Scientist: What stands out on this target is an aspartate on a helix, a negative charge that a binder can answer with a positive one. What are we working with?

Colleague: The target is a DUF1801 domain-containing protein from Flavobacteriaceae, and the binder is a nanobody. Structures and outcomes alike are computed: whether a substitution raises, lowers or preserves binding is a prediction, not a measurement.

Scientist: Here are the two chains, each numbered sequentially from its first residue.

Target: MKTIDGYIDEASEVTIPIISHLRVLIHKASPEITENIKWNSPSFELDGKIICSIMAFKKHVNFMFSHGKQFRDNPNLLVNIGEKFNMKGIKQITKISDLPDDKILIKYIQEAVRFSKGY

Starting binder: QVQLQESGGGLVQAGGSLRLSCAASGSISSLLSLGWYRQAPGKQRELLASIGSKGNTNYADSVKDRFTISRDNAKNTVYLQINSLKPEDTAVYYCNSLRLRDSGNTVDYWGQGTQVTVSS

Predicted complex (target, then binder):
């Protein structure tokens, strides 16, 4: 698969709504973010740098930020899911209600964009 | 580019129902997302419901048991069925679409809105 549409076509019934919801919120947070597939998973990029990624499994989704360390001042809003990979994200998402409110999630994505631009 | 036109608003008594329609000037089958928002006077525009290209839906908690979004790709139209209406549902209702560009980024399109007024 070479597109996020192709990734979704192969995803499970449980995870399709979650992947699709995250995809839309990421684009609403920053219209300039572009989609890609890296390491067989959706990658969302700005100026060639990965901002965040989605990894779907049979029954759950993990949502990861490449610059998750910049959120350390607000650790109660995100769960560290990639401590050995030096990433922050939200893991074991089995339904949309496992995610923070849309406004909060958009804020995290916008912060990741800001850090990517060197702020 | 996509042009969106809402219809189906109007005055309705509390407890009543309306079906809002959003006609698109082009194919909606390739759009990443189609959605309905509303804005009451003095408030921020809020997302009510969205439907993705695979038919997956999402609803705001405040409306999830009363509102239903659907799409008809052959007619290039998205619908919002709004039931059990309350005076607090009074607002301008907007259709929105999100198109994925070939470059992989996106653009939003908005309709002009349709007024829904719910009398007590």
């Amino acid at each position: 698969m070479k597109t996020i549409d192709g990734y979704i076509d192969e995803a499970s019934e449980v995870t399709i709504p979650i992947i699709s919801h995250l995809r839309v919120l990421i684009h609403k947070a920053s219209p300039e973010i572009t989609e890609n597939i890296k390491w067989n998973s959706p990658s969302f990029e700005l100026d060639g740098k990965i901002i965040c990624s989605i990894m779907a499994f049979k029954k759950h989704v993990n949502f990861m930020f490449s610059h998750g360390k910049q959120f350390r001042d607000n650790p109660n809003l995100l769960v560290n899911i990639g401590e050995k990979f030096n990433m922050k994200g939200i893991k074991q998402i089995t339904k949309i209600s496992d995610l923070p409110d849309d406004k909060i999630l958009i804020k995290y994505i916008q912060e990741a964009v800001r850090f990517s631009k060197g702020y | 580019q996509v042009q969106l036109q809402e219809s189906g608003g109007g005055l309705v008594q509390a407890g009543g129902s309306l079906r809002l329609s959003c006609a698109a000037s082009g194919s909606i089958s390739s759009l990443l997302s189609l959605g309905w928002y509303r804005q009451a006077p003095g408030k921020q525009r809020e997302l009510l419901a969205s439907i993705g290209s695979k038919g997956n839906t999402n609803y705001a908690d405040s409306v999830k048991d009363r509102f239903t979004i659907s799409r008809d790709n052959a007619k290039n139209t998205v619908y919002l069925q709004i039931n059990s209406l309350k005076p607090e549902d009074t607002a301008v209702y907007y259709c929105n679409s999100l198109r994925l560009r070939d470059s992989g980024n996106t653009v939003d399109y908005w309709g002009q809105g349709t007024q829904v007024t719910v009398s007590s």

Colleague: The aspartate is the target's D9, and the binder's K54, in CDR2, forms a salt bridge with it. In CDR1, L32 packs on the target's R23 and S33 on its V24. In CDR3, L98 also packs on V24, L100 packs on E35, and the backbone of G104 hydrogen-bonds to the backbone of E35. T106 packs on H27 and makes a backbone hydrogen bond to P31. This design is the first incumbent.

Scientist: Start in CDR3, with G to L at position 104. Would you anticipate this candidate to bind the target less well than the incumbent?

Colleague: Yes, much weaker binding is predicted, so the incumbent stays. G104 meets the target's E35, on a strand, through backbone alone. With leucine there, the model finds no placement it trusts. Probably the added side chain is hard to fit where glycine had none.

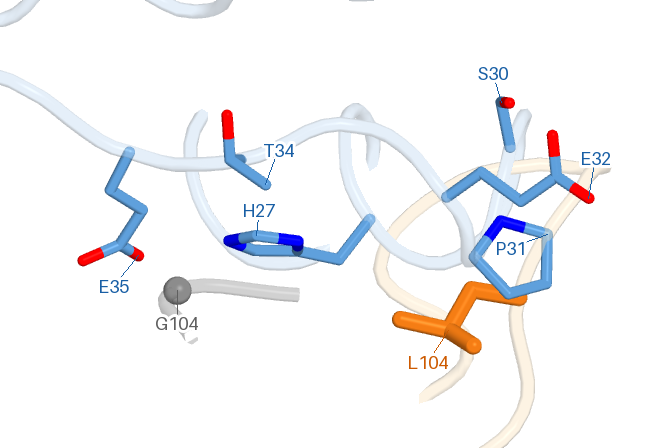
G104L laid onto the earlier design's pose, with the old side chain in gray, the new one in orange and the target's H27, S30, P31, E32, T34 and E35 in blue. Here and below, any dashes link polar atoms that lie close in one sampled model; the text goes by what most predictions agree on, which may be fewer bonds.

Scientist: Now CDR2, K to R at position 54. Could that cost the binder some of its grip?

Colleague: Yes, the grip is predicted to loosen badly, and the incumbent is kept. K54 holds the target's D9 by a salt bridge, yet the arginine version has no dependable pose. Arginine is also positive, so charge doesn't explain the drop; its larger size might.

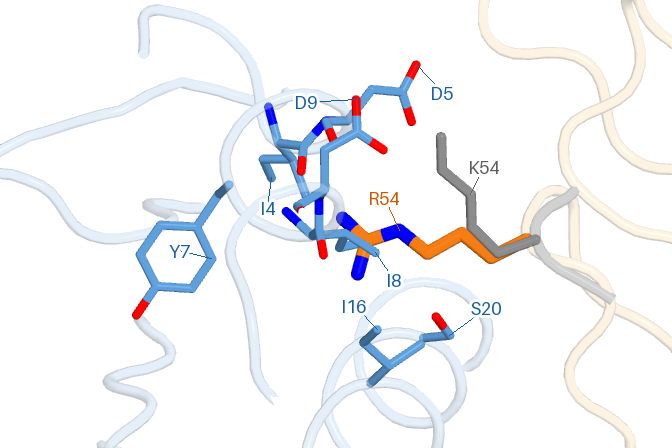
K54R laid onto the earlier design's pose, with the target's I4, D5, Y7, I8, D9, I16 and S20.

Scientist: True or false: the candidate with T to W at position 106, in CDR3, binds less tightly than the incumbent.

Colleague: True, and by a wide margin, according to the prediction; the incumbent remains. T106 packs on the target's H27 and bonds to P31 through its backbone. Tryptophan leaves the complex without a reliable model, perhaps because so large a ring system doesn't fit where a small threonine did.

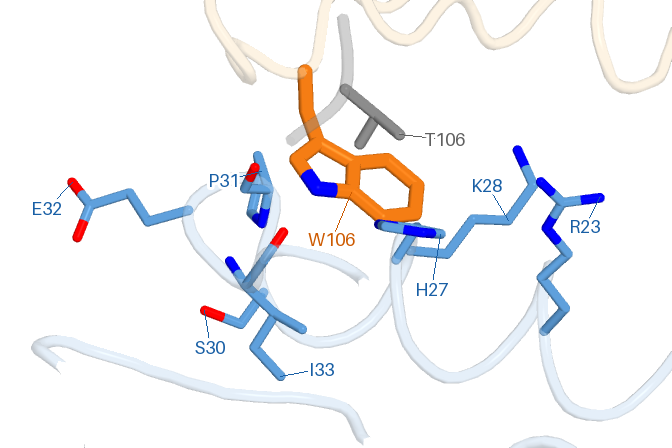
T106W laid onto the earlier design's pose, with the target's R23, H27, K28, S30, P31, E32 and I33.

Scientist: Say I introduce G to K at position 104. What happens to binding?

Colleague: It is predicted to decrease sharply, so nothing is carried forward. A lysine might have been expected to suit the acidic E35 beside it, but again no trustworthy pose emerges. Opposite charge evidently isn't enough here, and the likelier problem is having a side chain at all.

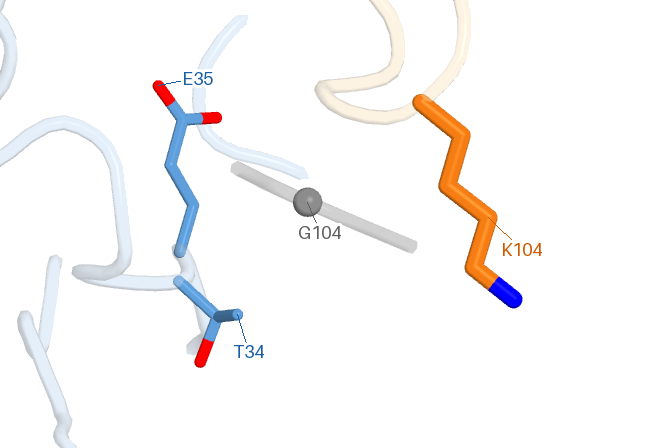
G104K laid onto the earlier design's pose, with the target's T34 and E35.

Scientist: Next door, S to R at position 103. Is weaker binding than the incumbent's to be anticipated?

Colleague: Yes, far weaker binding is expected from the computation, and the incumbent stands. S103 only grazes the target's T34, so little contact is at stake, yet the arginine candidate can't be placed with confidence. Arginine is much longer than serine, and its bulk may be what the site rejects.

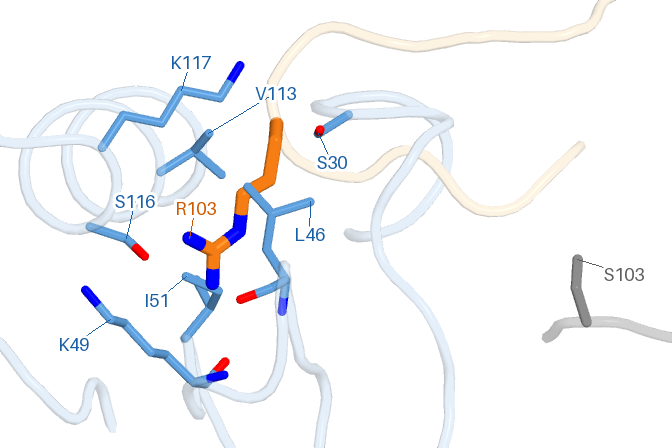
S103R laid onto the earlier design's pose, with the target's S30, L46, K49, I51, V113, S116 and K117.

Scientist: Back to CDR2, with S to Q at position 53. Does the binder lose some of its grip?

Colleague: No, the grip is predicted to tighten, and this candidate becomes the incumbent. S53 had no steady contact with the target. Q53 reaches the edge of D5 and R23, both on helices, and neighboring K54 now also packs on I16. A longer polar side chain plausibly suits that charged pair.

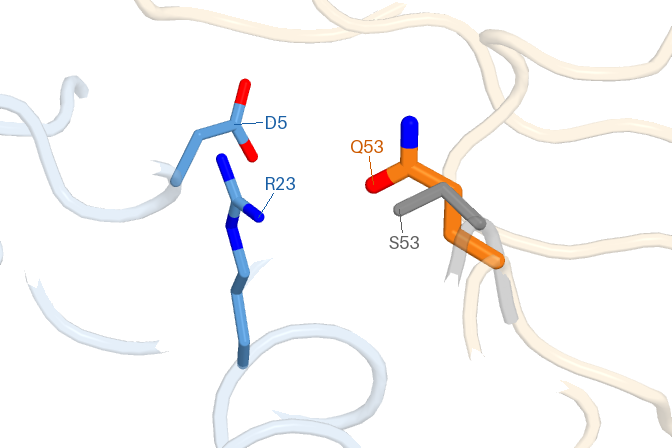
S53Q, with the target's D5 and R23.

Scientist: With Q53 in place, true or false: N to D at position 58 makes for a looser binder than the incumbent.

Colleague: True; the predicted loss is large, and the incumbent is unchanged. N58, at the end of CDR2, packs on the target's H21 and hydrogen-bonds to D102. The aspartate version gives no convincing pose. A likely reason is repulsion, since the substitution sets a negative charge near the negative D102.

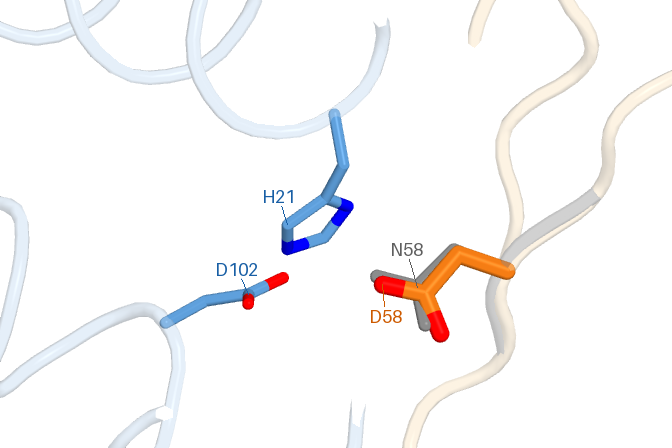
N58D laid onto the earlier design's pose, with the target's H21 and D102.

Scientist: And if I introduce Q to L at position 53, what happens to binding?

Colleague: A steep decrease is predicted, so Q53 stays. Glutamine lies lightly against the target's D5 and R23; with leucine, the model can't settle the complex. The two side chains are similar in length, but leucine is nonpolar and has nothing to offer two charged neighbors, which may be the difference.

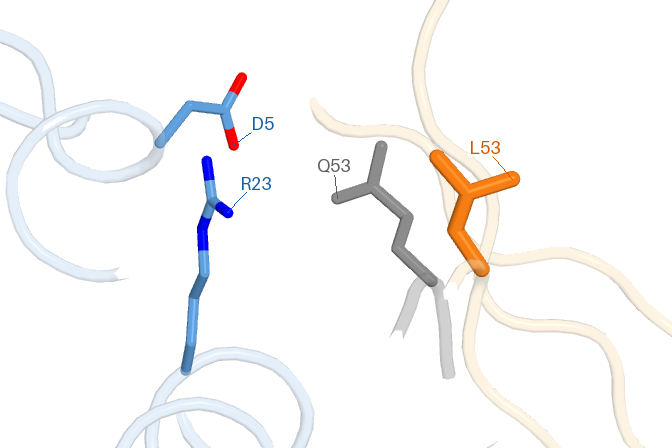
Q53L laid onto the earlier design's pose, with the target's D5 and R23.

Scientist: Position 106 again, this time T to Y. Would you expect it to fall short of the incumbent?

Colleague: Yes, well short, by the prediction, and T106 is retained. Threonine's packing on the target's H27 and its backbone bond to P31 are not confidently reproduced. Tyrosine, like tryptophan, is a bulky aromatic, so size is the simplest shared explanation.

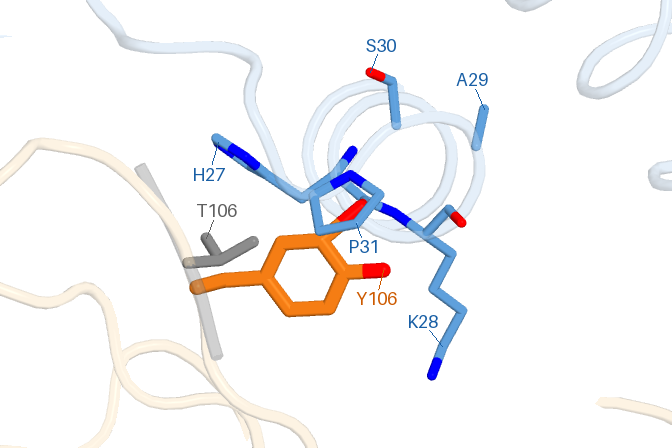
T106Y, with the target's H27, K28, A29, S30 and P31.

Scientist: Could S to N at position 103 cost the binder some grip?

Colleague: Yes, a great deal of it, as predicted, and the incumbent holds. This time there is a pose to read. N103 brushes the target's T34 just as S103 did, and D108 newly packs on K28. Elsewhere, K54 no longer packs on I16 and N58 loses its hydrogen bond to D102. Those losses fit the direction, but hardly explain so large a drop.

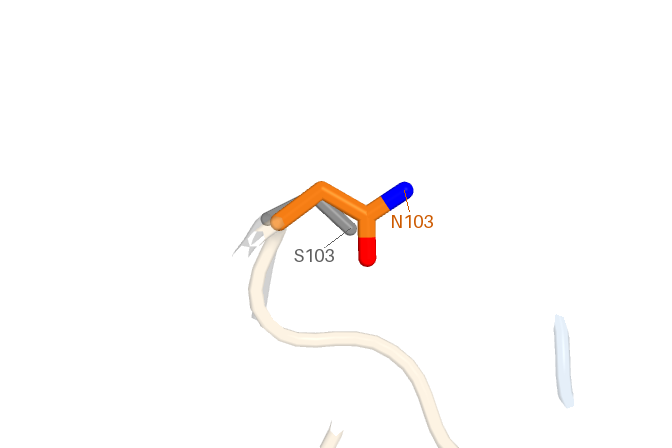
S103N, with no target residue close enough to be drawn.

Scientist: K to R at position 54 once more, now alongside Q53. True or false: it binds less tightly than the incumbent.

Colleague: False; binding is predicted to be roughly equal, so the incumbent is simply kept. R54 retains the salt bridge to the target's D9 and the packing on I8, though not the packing on I16. The shared positive charge probably accounts for the near tie.

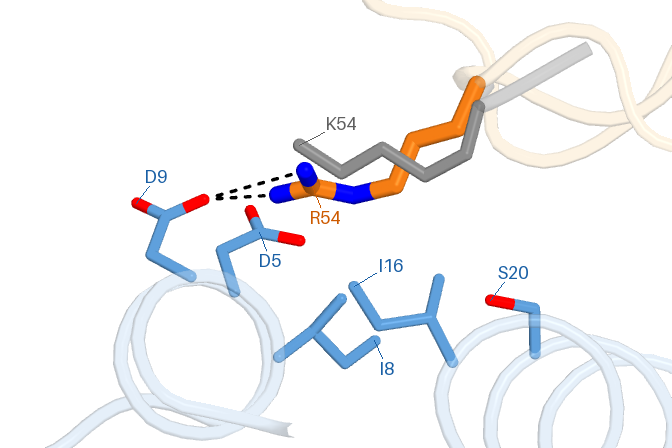
K54R beside Q53, with the target's D5, I8, D9, I16 and S20.

Scientist: Suppose I introduce N to I at position 56, also in CDR2. What happens to binding?

Colleague: It is predicted to increase, and the candidate becomes the incumbent. N56 packed on the target's P17 alone; I56 packs on both I16 and P17, where a greasy side chain suits nonpolar neighbors. Q53 now hydrogen-bonds to D5 and R23. In exchange, K54 stops packing on I16 and N58 lets go of D102.

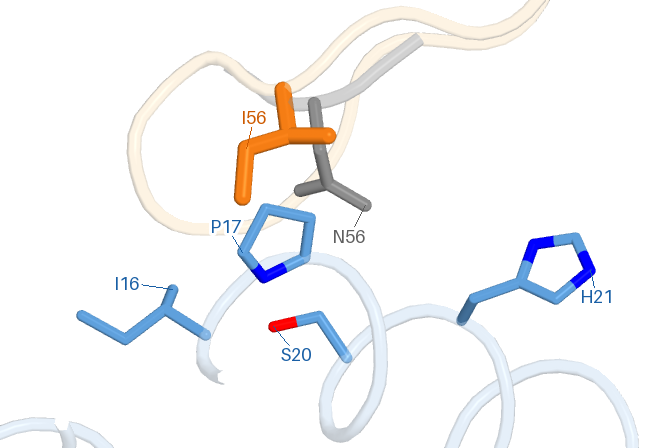
N56I, with the target's I16, P17, S20 and H21.

Scientist: On that background, G to D at position 104. Is weaker binding anticipated?

Colleague: Yes, much weaker in the prediction, and G104 stays. Once more the backbone link to the target's E35 gives way to a model without a confident pose. Aspartate would bring a negative charge near E35, but leucine and lysine fared badly here too, so the presence of any side chain is the reason that covers all three.

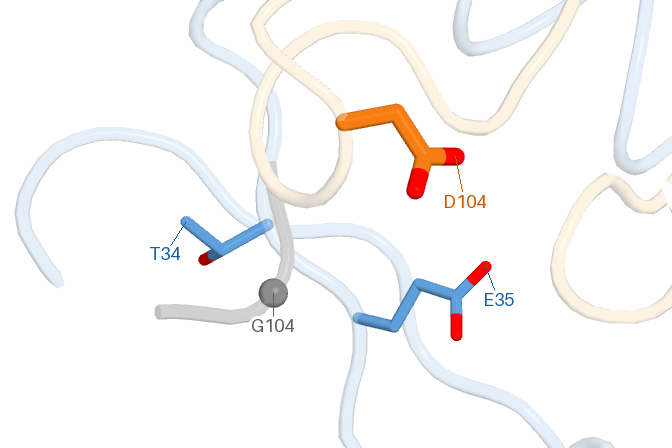
G104D laid onto the earlier design's pose, with the target's T34 and E35.

Scientist: N to L at position 58: does the grip suffer?

Colleague: No, it is predicted to improve, and L58 is carried forward. In this incumbent N58 only skimmed the target's H21, having already lost D102. L58 packs firmly on H21, and its larger nonpolar surface is a reasonable explanation.

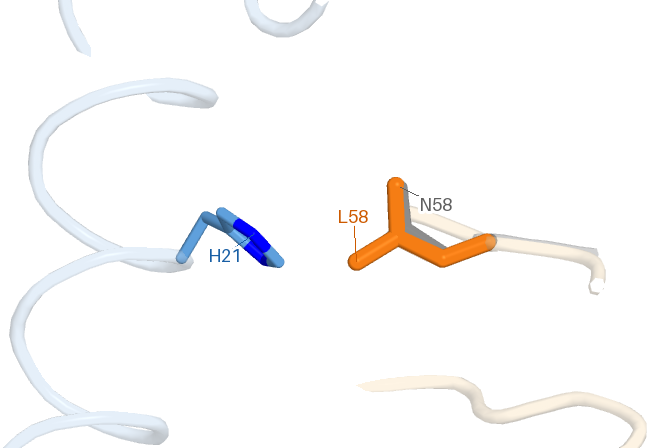
N58L, with the target's H21.

Scientist: K to R at position 54 again, with the newer CDR2 around it. True or false: it binds less tightly than the incumbent.

Colleague: True, and the predicted gap is wide, so K54 remains. R54 keeps the salt bridge to the target's D9, but Q53 loses its hydrogen bond to D5. The larger arginine may disturb its neighbor, though that one lost contact seems too little to explain the whole drop.

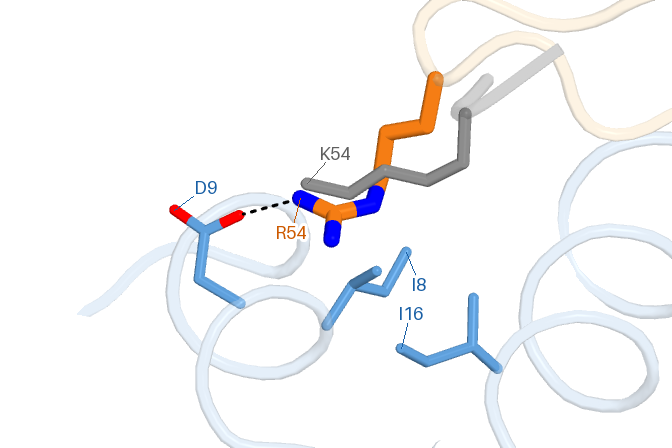
K54R beside I56 and L58, with the target's I8, D9 and I16.

Scientist: What if I introduce I to L at position 56?

Colleague: Binding is predicted to decrease heavily, and I56 is kept. L56 still packs on the target's I16 but not on P17, and Q53 loses its hydrogen bonds to both D5 and R23. The two residues match in size and polarity, so the shape of the side chain presumably matters.

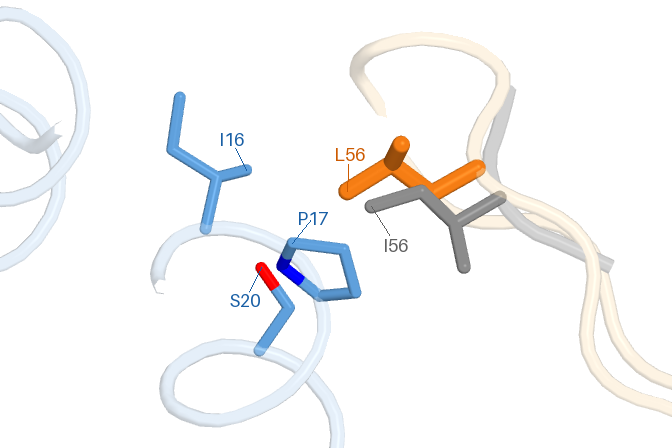
I56L, with the target's I16, P17 and S20.

Scientist: In CDR3, L to F at position 100. Would that candidate be expected to bind less well?

Colleague: Yes, far less well on the computed evidence, and the incumbent stays. L100 packs on the target's E35, and with phenylalanine no pose can be relied on. The wider aromatic ring may not fit, but the contacts can't confirm it.

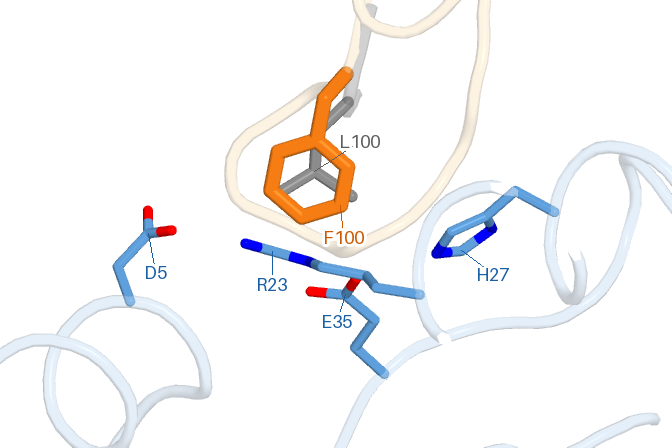
L100F laid onto the earlier design's pose, with the target's D5, R23, H27 and E35.

Scientist: And G to L at position 52, in CDR2. Any loss of grip?

Colleague: No, a tighter grip is predicted, and the candidate becomes the incumbent. G52 had no steady contact; L52 packs on the target's S20 and H21, probably because it supplies a side chain where there was none. K54 also packs on D9 and I16, and the framework's Q44 hydrogen-bonds to K103.

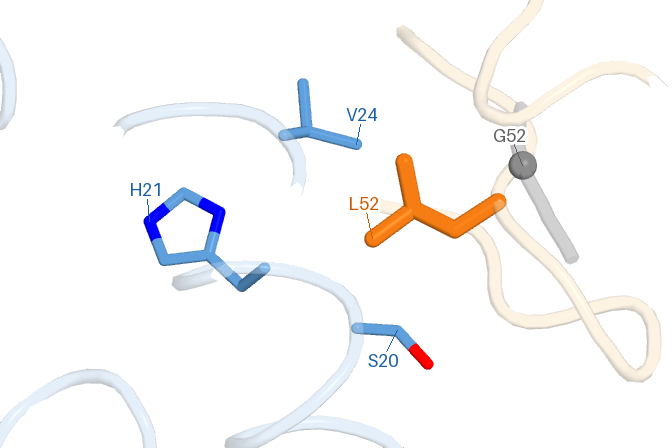
G52L, with the target's S20, H21 and V24.

Scientist: So which design ends up best overall?

Colleague: That one. It carries G52L, S53Q, N56I and N58L, and is predicted to bind far better than the starting binder.

Best design: QVQLQESGGGLVQAGGSLRLSCAASGSISSLLSLGWYRQAPGKQRELLASILQKGITLYADSVKDRFTISRDNAKNTVYLQINSLKPEDTAVYYCNSLRLRDSGNTVDYWGQGTQVTVSS

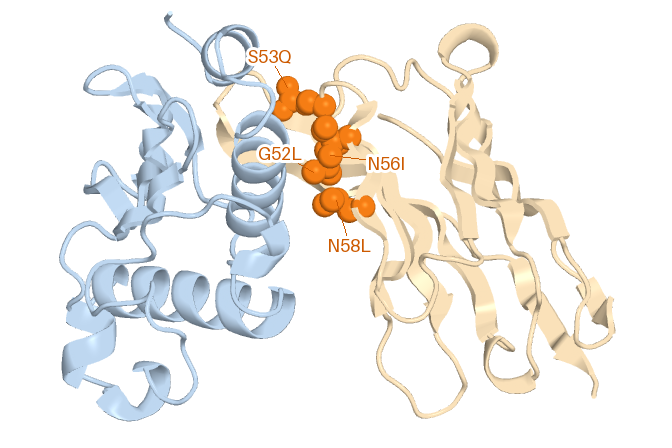
The whole final complex, with the target in pale blue, the binder in pale orange and the side chains that differ from the start as orange spheres.

Scientist: What does this target want from a binder, then?

Colleague: The predictions favor a CDR2 that lies along the target's helices with a mix of chemistries. Position 54 should be positive, to pair with D9. Lysine is the safer choice: arginine tied with it once and fell far behind twice, so its value depends on the surroundings. Position 53 should be long and polar, to reach D5 and R23; leucine there did badly. Positions 52, 56 and 58 favor nonpolar side chains, against S20 and H21, I16 and P17, and H21 and I96 respectively. At 56, isoleucine is preferred to leucine, and at 58 a negative charge near D102 is best avoided.

Scientist: And CDR3?

Colleague: There the predictions favor restraint. Keep glycine at 104, where the backbone meets E35 and all three side chains tried were heavily penalized. Keep 103 and 106 small: arginine and asparagine failed at the first, tryptophan and tyrosine at the second. Leucine at 100 suits E35 better than phenylalanine does, on a single comparison. L98, packing on V24 and K28, and D108, in a salt bridge with K28, complete that side, but neither was varied, so their importance is inferred from contacts alone.